The target is a LuxR-family two-component transcriptional regulator from Bacteroidota.

Target sequence: MDNKEILVGIVDDHTMFRQGIRSILSENEEIKIVFDAPNGGIMKEKIANHPLPHVVLMDITMPQVNGYDATRWLKQNHPSVKVLALSMFEEDEPIIRMLKCGAGGYILKESTAADLVFAIKTIAEHDYFLNNLVTGKLIRSLQEEINAPNVVSDLSANEIRFLELCCSELTYKEIAVKMNLSVHTIDNYRDALFEKLDLKSRTGLVLFALKNGVVRL

Starting nanobody (VHH), numbered sequentially along the chain: EVQLVESGGGLVKPGGSLRLSCAASGFTFENSLMAWFRQAPGKEREFVSAIISDGYTVYVDSVKGRFTISRDNAKNSLYLQMNSLRAEDTAVYYCAAVSDPRGRGLLSLYWGQGTLVTVSS

Computed backbone of the complex, before any changes:
């Protein structure tokens, strides 16, 4: 963190909110804002003309190209970009929908400046940001999928171990060390699981593991 | 440090009952999802039941009507009342927590060491 600059894009349709976020983040030497955009369409143009961000702050309710569509596009075209969703809403459906589109985390717009900076740093380093607020919402939303097919039986022992470790505070790099594997091998497990399970983020892997009771300590 | 310590396992005859307990520490218990899993010899660990912070419960079909999950937030304790036990309930039962104990946004799954339940004639 201390020797690493985090490149951030801001996508939100409220001009004064974007200006406030720029002000807050400019006070942190470790964070550099590479663009801001009022919608997903302009975001796409800005990405073509600016350094690719590590993290995009994404408002879920924008005109023209909404936050869900913009997030889906980012994960499809620039999968290394982590998306931190911003919302005025605490309702389960918007949160779950953004996570299914590939967002790695979620934070309310009413959160403090310190909380926002912390969330950005966390998602940049760990590839996800989920707190206890999300726990109950996620489980309730997954209840109706209890009859899902037995896809866990198709996973190798190493894939199961990887999923278990994803449900921890470890970074992917630290998971590689724990499994005595290269980072490249961990990236391959992650990408293979994303494809096999139709998931788009570490958050998706964590949710899958919780729902399906992935079971090695 | 998150710690989950199960107790209450033992040998019981078919049709009998046991009550499992899990003592929790190192996180804000009342805000967490608590769950029981079990692992039979030679099988993968499987979900048994969960209870979230507001008391909402989920059960795997094979235990519905026989097992009851509950929590006591004042005692930081999770319980599983197991009635009408069958041979196929024989397993090591694990307490699990889904929590963000340091408030760092790193929601994670934590496990206890397990307690053995044997259902045998």
């Amino acid at each position: 963190m201390d020797n690493k600059e985090i490149l951030v894009g801001i996508v939100d349709d409220h001009t004064m909110f974007r200006q406030g976020i720029r002000s807050i983040l400019s006070e942190n030497e470790e964070i550099k804002i590479v663009f801001d955009a009022p919608n997903g369409g302009i975001m796409k143009e800005k990405i073509a003309n600016h350094p690719l961000p590590h993290v995009v702050l994404m408002d879920i309710t924008m005109p023209q190209v909404n936050g869900y569509d913009a997030t889906r596009w980012l994960k499809q075209n620039h999968p290394s970009v982590k998306v931190l969703a911003l919302s005025m809403f605490e309702e389960d459906e918007p949160i779950i929908r953004m996570l299914k589109c590939g967002a790695g985390g979620y934070i309310l717009k009413e959160s403090t400046a310190a909380d926002l900076v912390f969330a950005i740093k966390t998602i940049a380093e760990h590839d996800y940001f989920l707190n206890n607020l999300v726990t109950g919402k996620l489980i309730r939303s997954l209840q109706e999928e209890i009859n899902a097919p037995n896809v866990v039986s198709d996973l190798s022992a190493n894939e199961i171990r990887f999923l278990e470790l994803c449900c921890s505070e470890l970074t992917y790099k630290e998971i590689a060390v724990k499994m005595n594997l290269s980072v490249h091998t961990i990236d391959n497990y992650r990408d293979a699981l994303f494809e096999k399970l139709d998931l788009k983020s570490r958050t998706g892997l964590v949710l899958f593991a919780l729902k399906n009771g992935v079971v090695r300590l | 440090e998150v710690q989950l310590v199960e107790s209450g396992g033992g040998l019981v005859k078919p049709g009998g009952s046991l009550r499992l307990s899990c003592a929790a520490s190192g996180f804000t218990f009342e805000n967490s999802l608590m769950a029981w899993f079990r692992q039979a010899p030679g099988k993968e660990r499987e979900f048994v039941s969960a209870i979230i912070s507001d008391g909402y419960t989920v059960y795997v079909d094979s235990v519905k009507g026989r097992f009851t999950i509950s929590r006591d937030n004042a005692k930081n304790s999770l319980y599983l009342q197991m009635n009408s036990l069958r041979a196929e309930d024989t397993a090591v039962y694990y307490c699990a927590a889904v929590s963000d104990p340091r408030g760092r946004g790193l929601l994670s799954l934590y496990w206890g060491q397990g307690t053995l339940v044997t259902v045998s004639s």

All structures and effects described here are computed predictions, and none has been confirmed by experiment.

## Round 1: Leu106 to Val

The starting nanobody is the first parent sequence. Its Leu106, in CDR3, lies against target Thr122, His126, Tyr128 and Glu169 and shares a backbone hydrogen bond with target Leu130. Replacing it with Val is predicted to impair binding severely. The variant has no reliable bound structure, so its contacts cannot be read. Valine is shorter and branches closer to the backbone, and it may fail to reach across this patch.

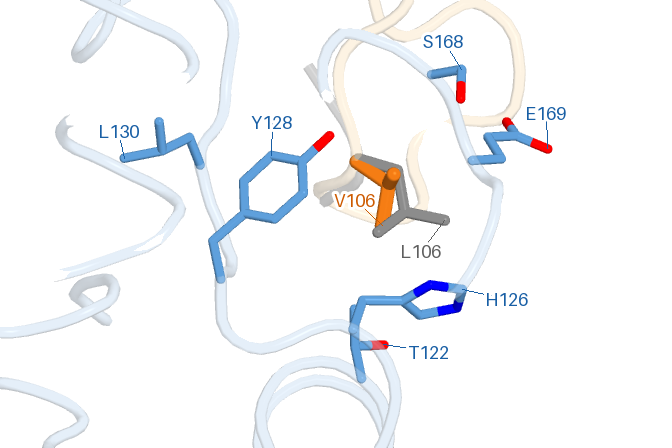
Leu106 to Val near target Thr122, His126, Tyr128 and Glu169, with the old side chain gray, the new one orange and target residues blue. Here and below, any dashes link polar atoms that lie close in one sampled model; the text follows the consensus of the predictions, so the two can differ.

## Round 2: Leu109 to Gln

Leu109 of CDR3 rests on target Leu210, and its backbone hydrogen-bonds to that of target Cys167. Gln at this position brings a large predicted loss. The nanobody can no longer be placed with confidence, plausibly because a polar amide is a poor partner for a leucine side chain.

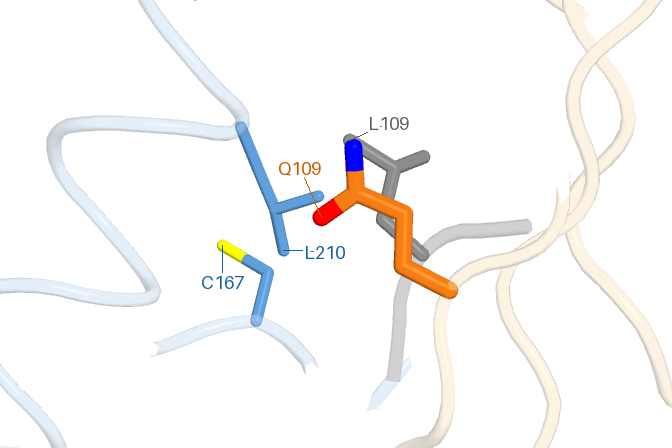
Leu109 to Gln, overlaid on the parent pose beside target Cys167 and Leu210.

## Round 3: Leu107 to Phe

In CDR3, Leu107 contacts target Leu130 and Thr135, while its backbone forms hydrogen bonds with target Tyr128 and Leu130. The change to Phe is expected to hurt badly, and no dependable binding geometry emerges. Both residues are hydrophobic, so shape is the likelier issue: a broad, rigid ring may hold the backbone away from its partners.

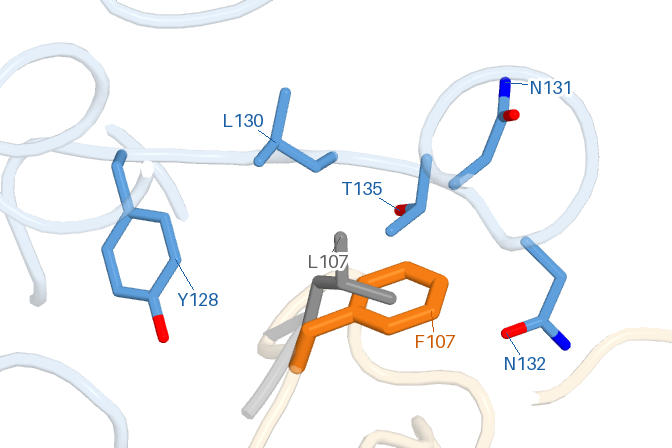
Leu107 to Phe, with target Tyr128, Leu130 and Thr135.

## Round 4: Gly103 to Lys

Gly103, also in CDR3, only grazes target Phe118. Introducing Lys is predicted to destabilize the complex greatly, and the binding mode becomes uncertain. So faint an original contact does not explain the result. Glycine may allow a turn that lysine resists, or another positive charge may sit poorly between the binder's Arg102 and Arg104.

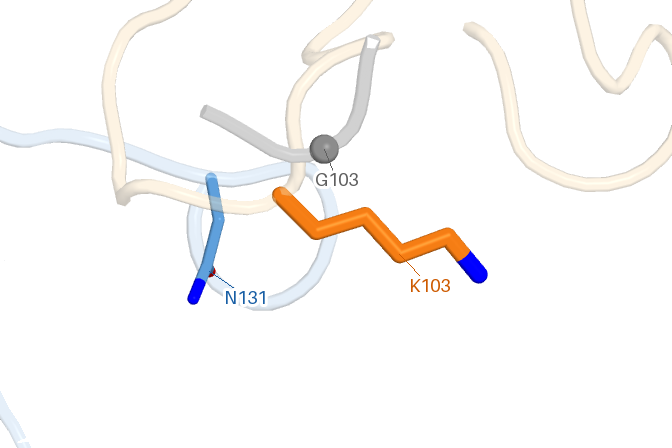
Gly103 to Lys, superimposed on the parent pose near target Asn131.

## Round 5: Ile52 to Gly

Ile52 of CDR2 sits against target Gly136 and Ile139. Removing its side chain by replacement with Gly is predicted to improve binding, and this variant becomes the parent sequence.

Gly52 keeps only a marginal contact with target Ile139, but new contacts appear in CDR1. Binder Asn31 now meets target Asn132 and hydrogen-bonds through its backbone to target Thr135, while binder Leu33 reaches target Leu138. The isoleucine may have been acting as a spacer, and without it the neighboring loop can perhaps settle closer to the target helix.

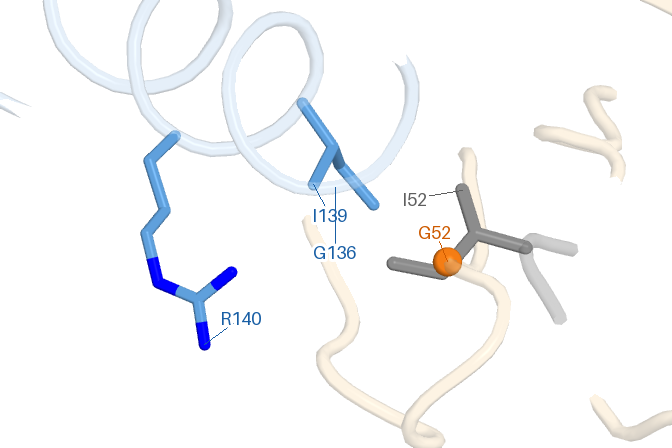
Ile52 to Gly, with target Gly136, Ile139 and Arg140.

## Round 6: Asp100 to Tyr

Asp100 in CDR3 lies against target Asn131 and makes a backbone hydrogen bond to target Asn132. It also sits near the like charge of target Glu169. With Tyr in its place, the predicted loss is large, and no well-defined complex is obtained. Any relief of charge repulsion seems to be outweighed, perhaps because the site suits a short, acidic side chain.

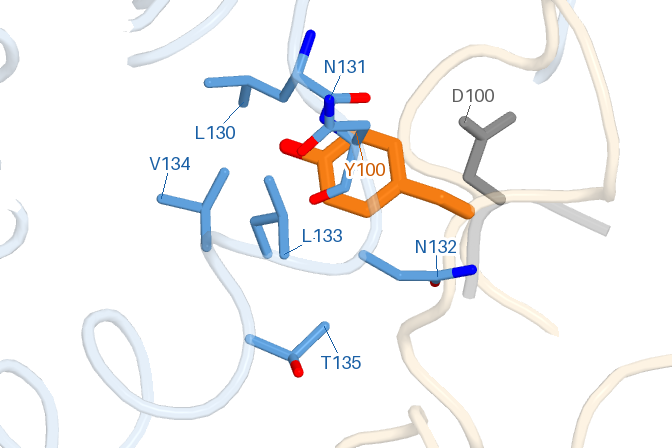
Asp100 to Tyr, overlaid on the parent pose along target Leu130 through Thr135.

## Round 7: Ser99 to Asp

Ser99 of CDR3 makes only light contact with target Asn132. Changing it to Asp is expected to hurt considerably. Asp99 does form a hydrogen bond to Asn132, but binder Asn31 loses its contacts with target Asn132 and Thr135, and binder Leu106 loses a backbone hydrogen bond to target Tyr128. The aspartate may compete with CDR1 for the same target residue, gaining a local bond at the expense of the wider fit.

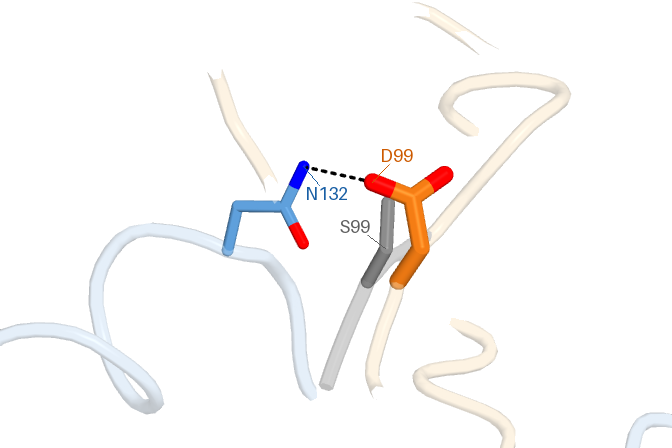
Ser99 to Asp, next to target Asn132.

## Round 8: Ser108 to Arg

Ser108 lies between two CDR3 leucines and touches target Ser168. Arg here is predicted to impair binding sharply, leaving the nanobody's position unresolved. Although target Glu169 offers an opposite charge nearby, a space that accommodates serine may simply be too small for arginine.

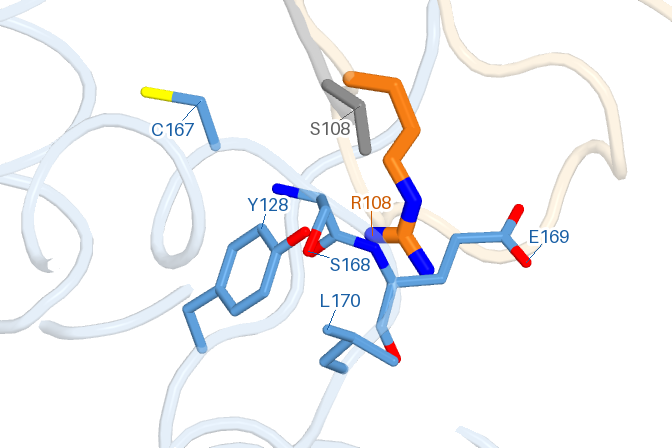
Ser108 to Arg, placed on the parent pose near target Tyr128, Cys167, Ser168 and Glu169.

## Round 9: Asp54 to Trp

Asp54 of CDR2 forms a salt bridge with target Arg140. Its replacement by Trp is predicted to destabilize the complex markedly. There is no trustworthy structure to inspect, but a neutral indole cannot preserve the ion pair. The missing charge, the added bulk or both may be responsible.

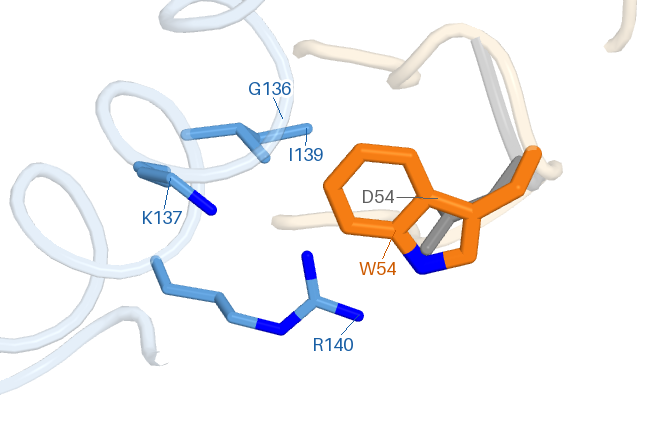
Asp54 to Trp, superimposed on the parent pose beside target Gly136, Lys137, Ile139 and Arg140.

## Round 10: Asp100 to Leu

Binder Asp100, which contacts target Asn131 and Asn132 close to Glu169, is now replaced by Leu. The result is a large predicted loss, with no convincing bound arrangement. Leucine branches at the same carbon as aspartate but is bulkier and nonpolar. This suggests that the difficulty with tyrosine goes beyond its aromatic ring.

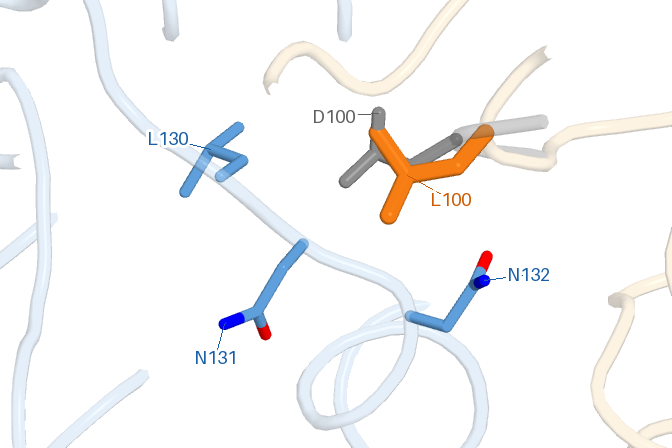
Asp100 to Leu, overlaid on the parent pose with target Leu130, Asn131 and Asn132.

## Round 11: Val98 to Ile

Val98, near the start of CDR3, leans on target Leu210. Lengthening it to Ile leaves predicted binding essentially unchanged, and the parent sequence keeps Val. Ile98 retains the Leu210 contact. Elsewhere, binder Tyr56 gains packing against target Gln143, and binder Asp100 is no longer close to target Glu169. The site apparently has room for an extra carbon, though these adjustments bring no net benefit.

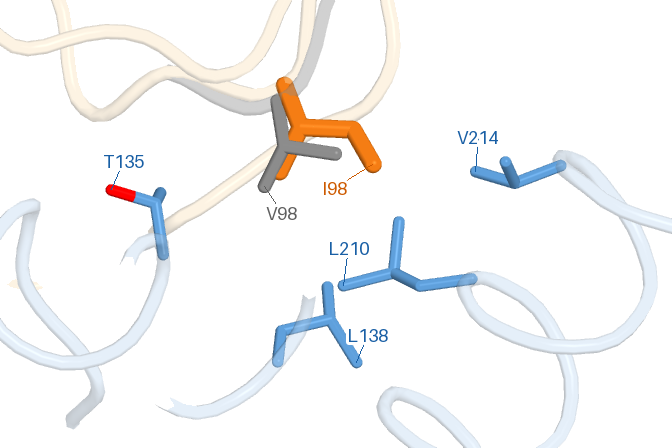
Val98 to Ile, among target Thr135, Leu138, Leu210 and Val214.

## Round 12: Tyr59 to Asn

Tyr59 of CDR2 just brushes target Ile146. Asn is expected neither to help nor to hurt, and it is not carried forward. Its contact with Ile146 is similarly faint. In the binder's framework, Glu44 gains a salt bridge to target Arg216, while Trp111 loses contact with target Gly213. Position 59 probably contributes little to the interface with either side chain.

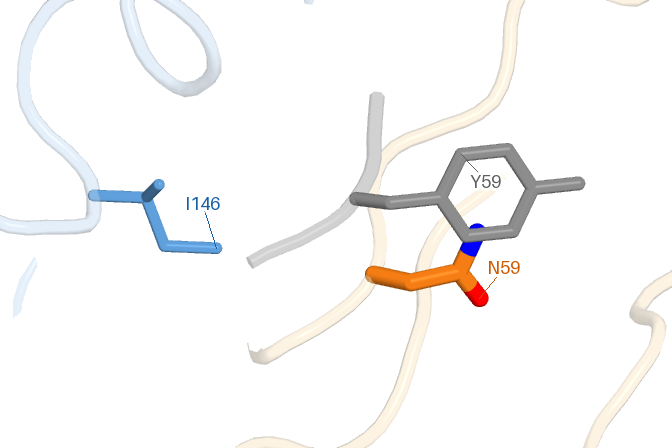
Tyr59 to Asn, beside target Ile146.

## Round 13: Val98 to Leu

Binder Val98, still resting against target Leu210, is this time replaced by Leu. The change is predicted to stabilize the complex, and Leu98 joins Gly52 in the parent sequence.

In place of the firmer contact with Leu210, the leucine lightly touches target Thr135, Leu138, Val206 and Leu210. Valine and isoleucine both branch next to the backbone, whereas leucine branches one carbon farther out, which may spread its methyl groups more evenly across this largely nonpolar patch. Since Ile and Leu are the same size, shape is the likely distinction.

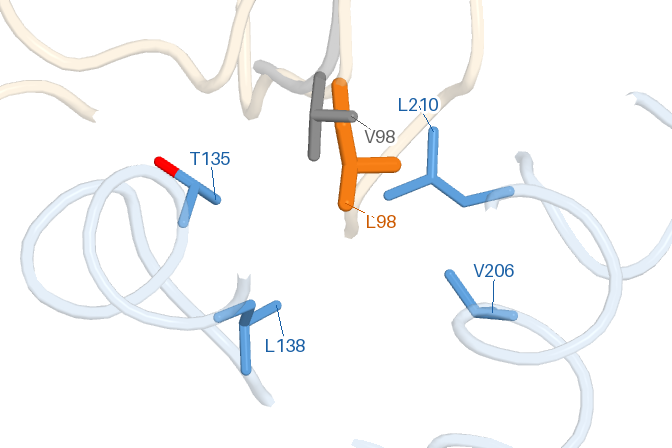
Val98 to Leu, among target Thr135, Leu138, Val206 and Leu210.

## Round 14: Gly105 to Leu

Gly105 of CDR3 shares a main-chain hydrogen bond with target Leu130. Giving it a Leu side chain produces a large predicted loss. Leu105 keeps that bond and adds contacts with target Phe118, Phe129 and Asn131, and binder Leu107 also reaches Asn131. However, binder Asp100 loses its hold on target Asn131 and Asn132, and binder Arg104 no longer lies against Phe118. The new side chain appears to displace neighbors from a surface they already occupy.

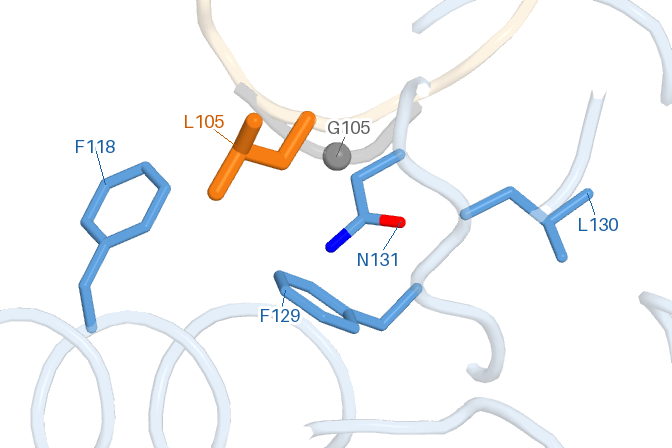
Gly105 to Leu, with target Phe118, Phe129, Leu130 and Asn131.

## Round 15: Asp100 to Gln

In the current parent sequence, Asp100 still contacts target Asn131 and Asn132 and remains near target Glu169. Gln is predicted to impair binding substantially. It lies against both asparagines and hydrogen-bonds to the backbone and side chain of Asn132. Yet binder Arg102 loses its salt bridge to Glu169, and binder Gly105 loses its backbone bond to target Leu130.

Tyr, Leu and Gln are all larger than Asp, and all are neutral. Aspartate's compactness or its charge may therefore help hold CDR3 in shape, although these variants cannot separate the two.

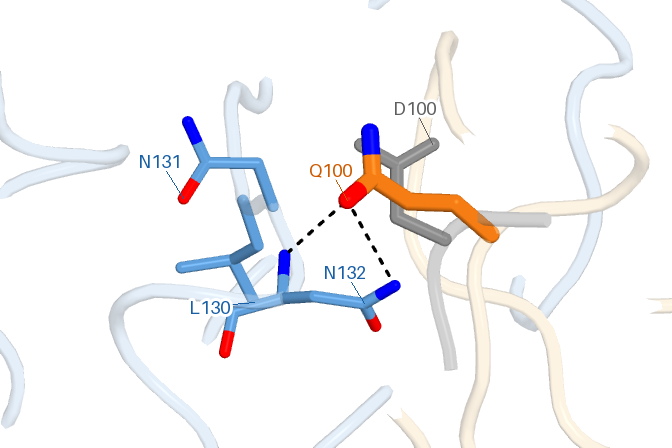
Asp100 to Gln, with target Leu130, Asn131 and Asn132.

## Round 16: Leu106 to Met

Binder Leu106 covers target Thr122, His126, Tyr128 and Glu169. Replacing it with Met is expected to hurt, so Leu stays. Met106 makes backbone hydrogen bonds to target Tyr128 and Leu130 and preserves the packing on His126, Tyr128 and Glu169, but loses Thr122. Together with the valine result, this suggests that the patch fits leucine more closely than it fits either a shorter side chain or a flexible, unbranched one.

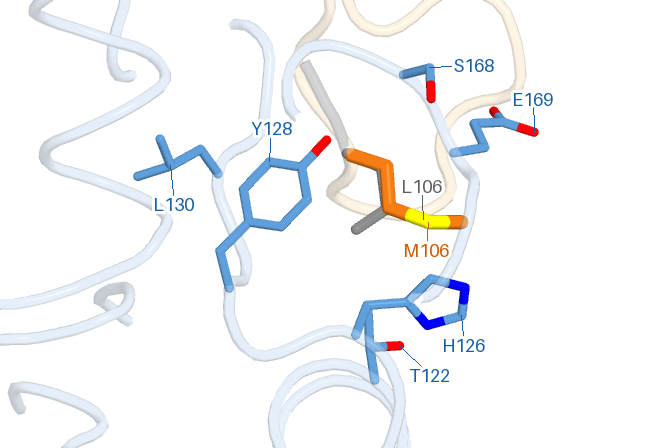
Leu106 to Met, with target Thr122, His126, Tyr128, Leu130 and Glu169.

## The final design and its interface

The best design in the series carries Ile52 to Gly and Val98 to Leu. Together they give a large predicted gain over the starting nanobody, with moderate confidence in the modelled interface.

Final sequence: EVQLVESGGGLVKPGGSLRLSCAASGFTFENSLMAWFRQAPGKEREFVSAIGSDGYTVYVDSVKGRFTISRDNAKNSLYLQMNSLRAEDTAVYYCAALSDPRGRGLLSLYWGQGTLVTVSS

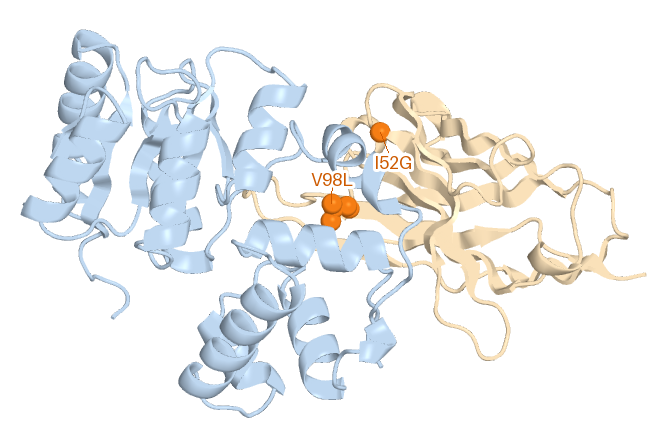
The whole final complex, with the target pale blue, the binder pale orange and the changed positions, Gly52 and Leu98, as orange spheres.

The predictions favor a binder whose CDR3 closely follows target Tyr128 through Asn132, with backbone hydrogen bonds from binder positions 100, 105 and 107. Leucines supply much of the packing: binder Leu106 against target Thr122, His126 and Tyr128, binder Leu107 against target Leu130 and Thr135, and binder Leu109 against target Leu210. Leucine is also preferred to valine or isoleucine at position 98. Between these, the loop does best with compact residues, namely Ser99, Asp100, Gly103, Gly105 and Ser108.

Complementary charges accompany the packing, with binder Arg102 and Arg104 facing target Glu169 and binder Asp54 facing target Arg140. Around target Ile139, binder Leu33, Ala50, Tyr56 and Val58 provide nonpolar contact, and glycine is favored over isoleucine at position 52.

The predictions argue against adding bulk or charge at the small CDR3 positions, exchanging Asp54 or Asp100 for larger neutral residues, and altering the shape or polarity of the leucines at 106, 107 and 109. They also disfavor new local contacts that come at the cost of those made by neighboring binder residues.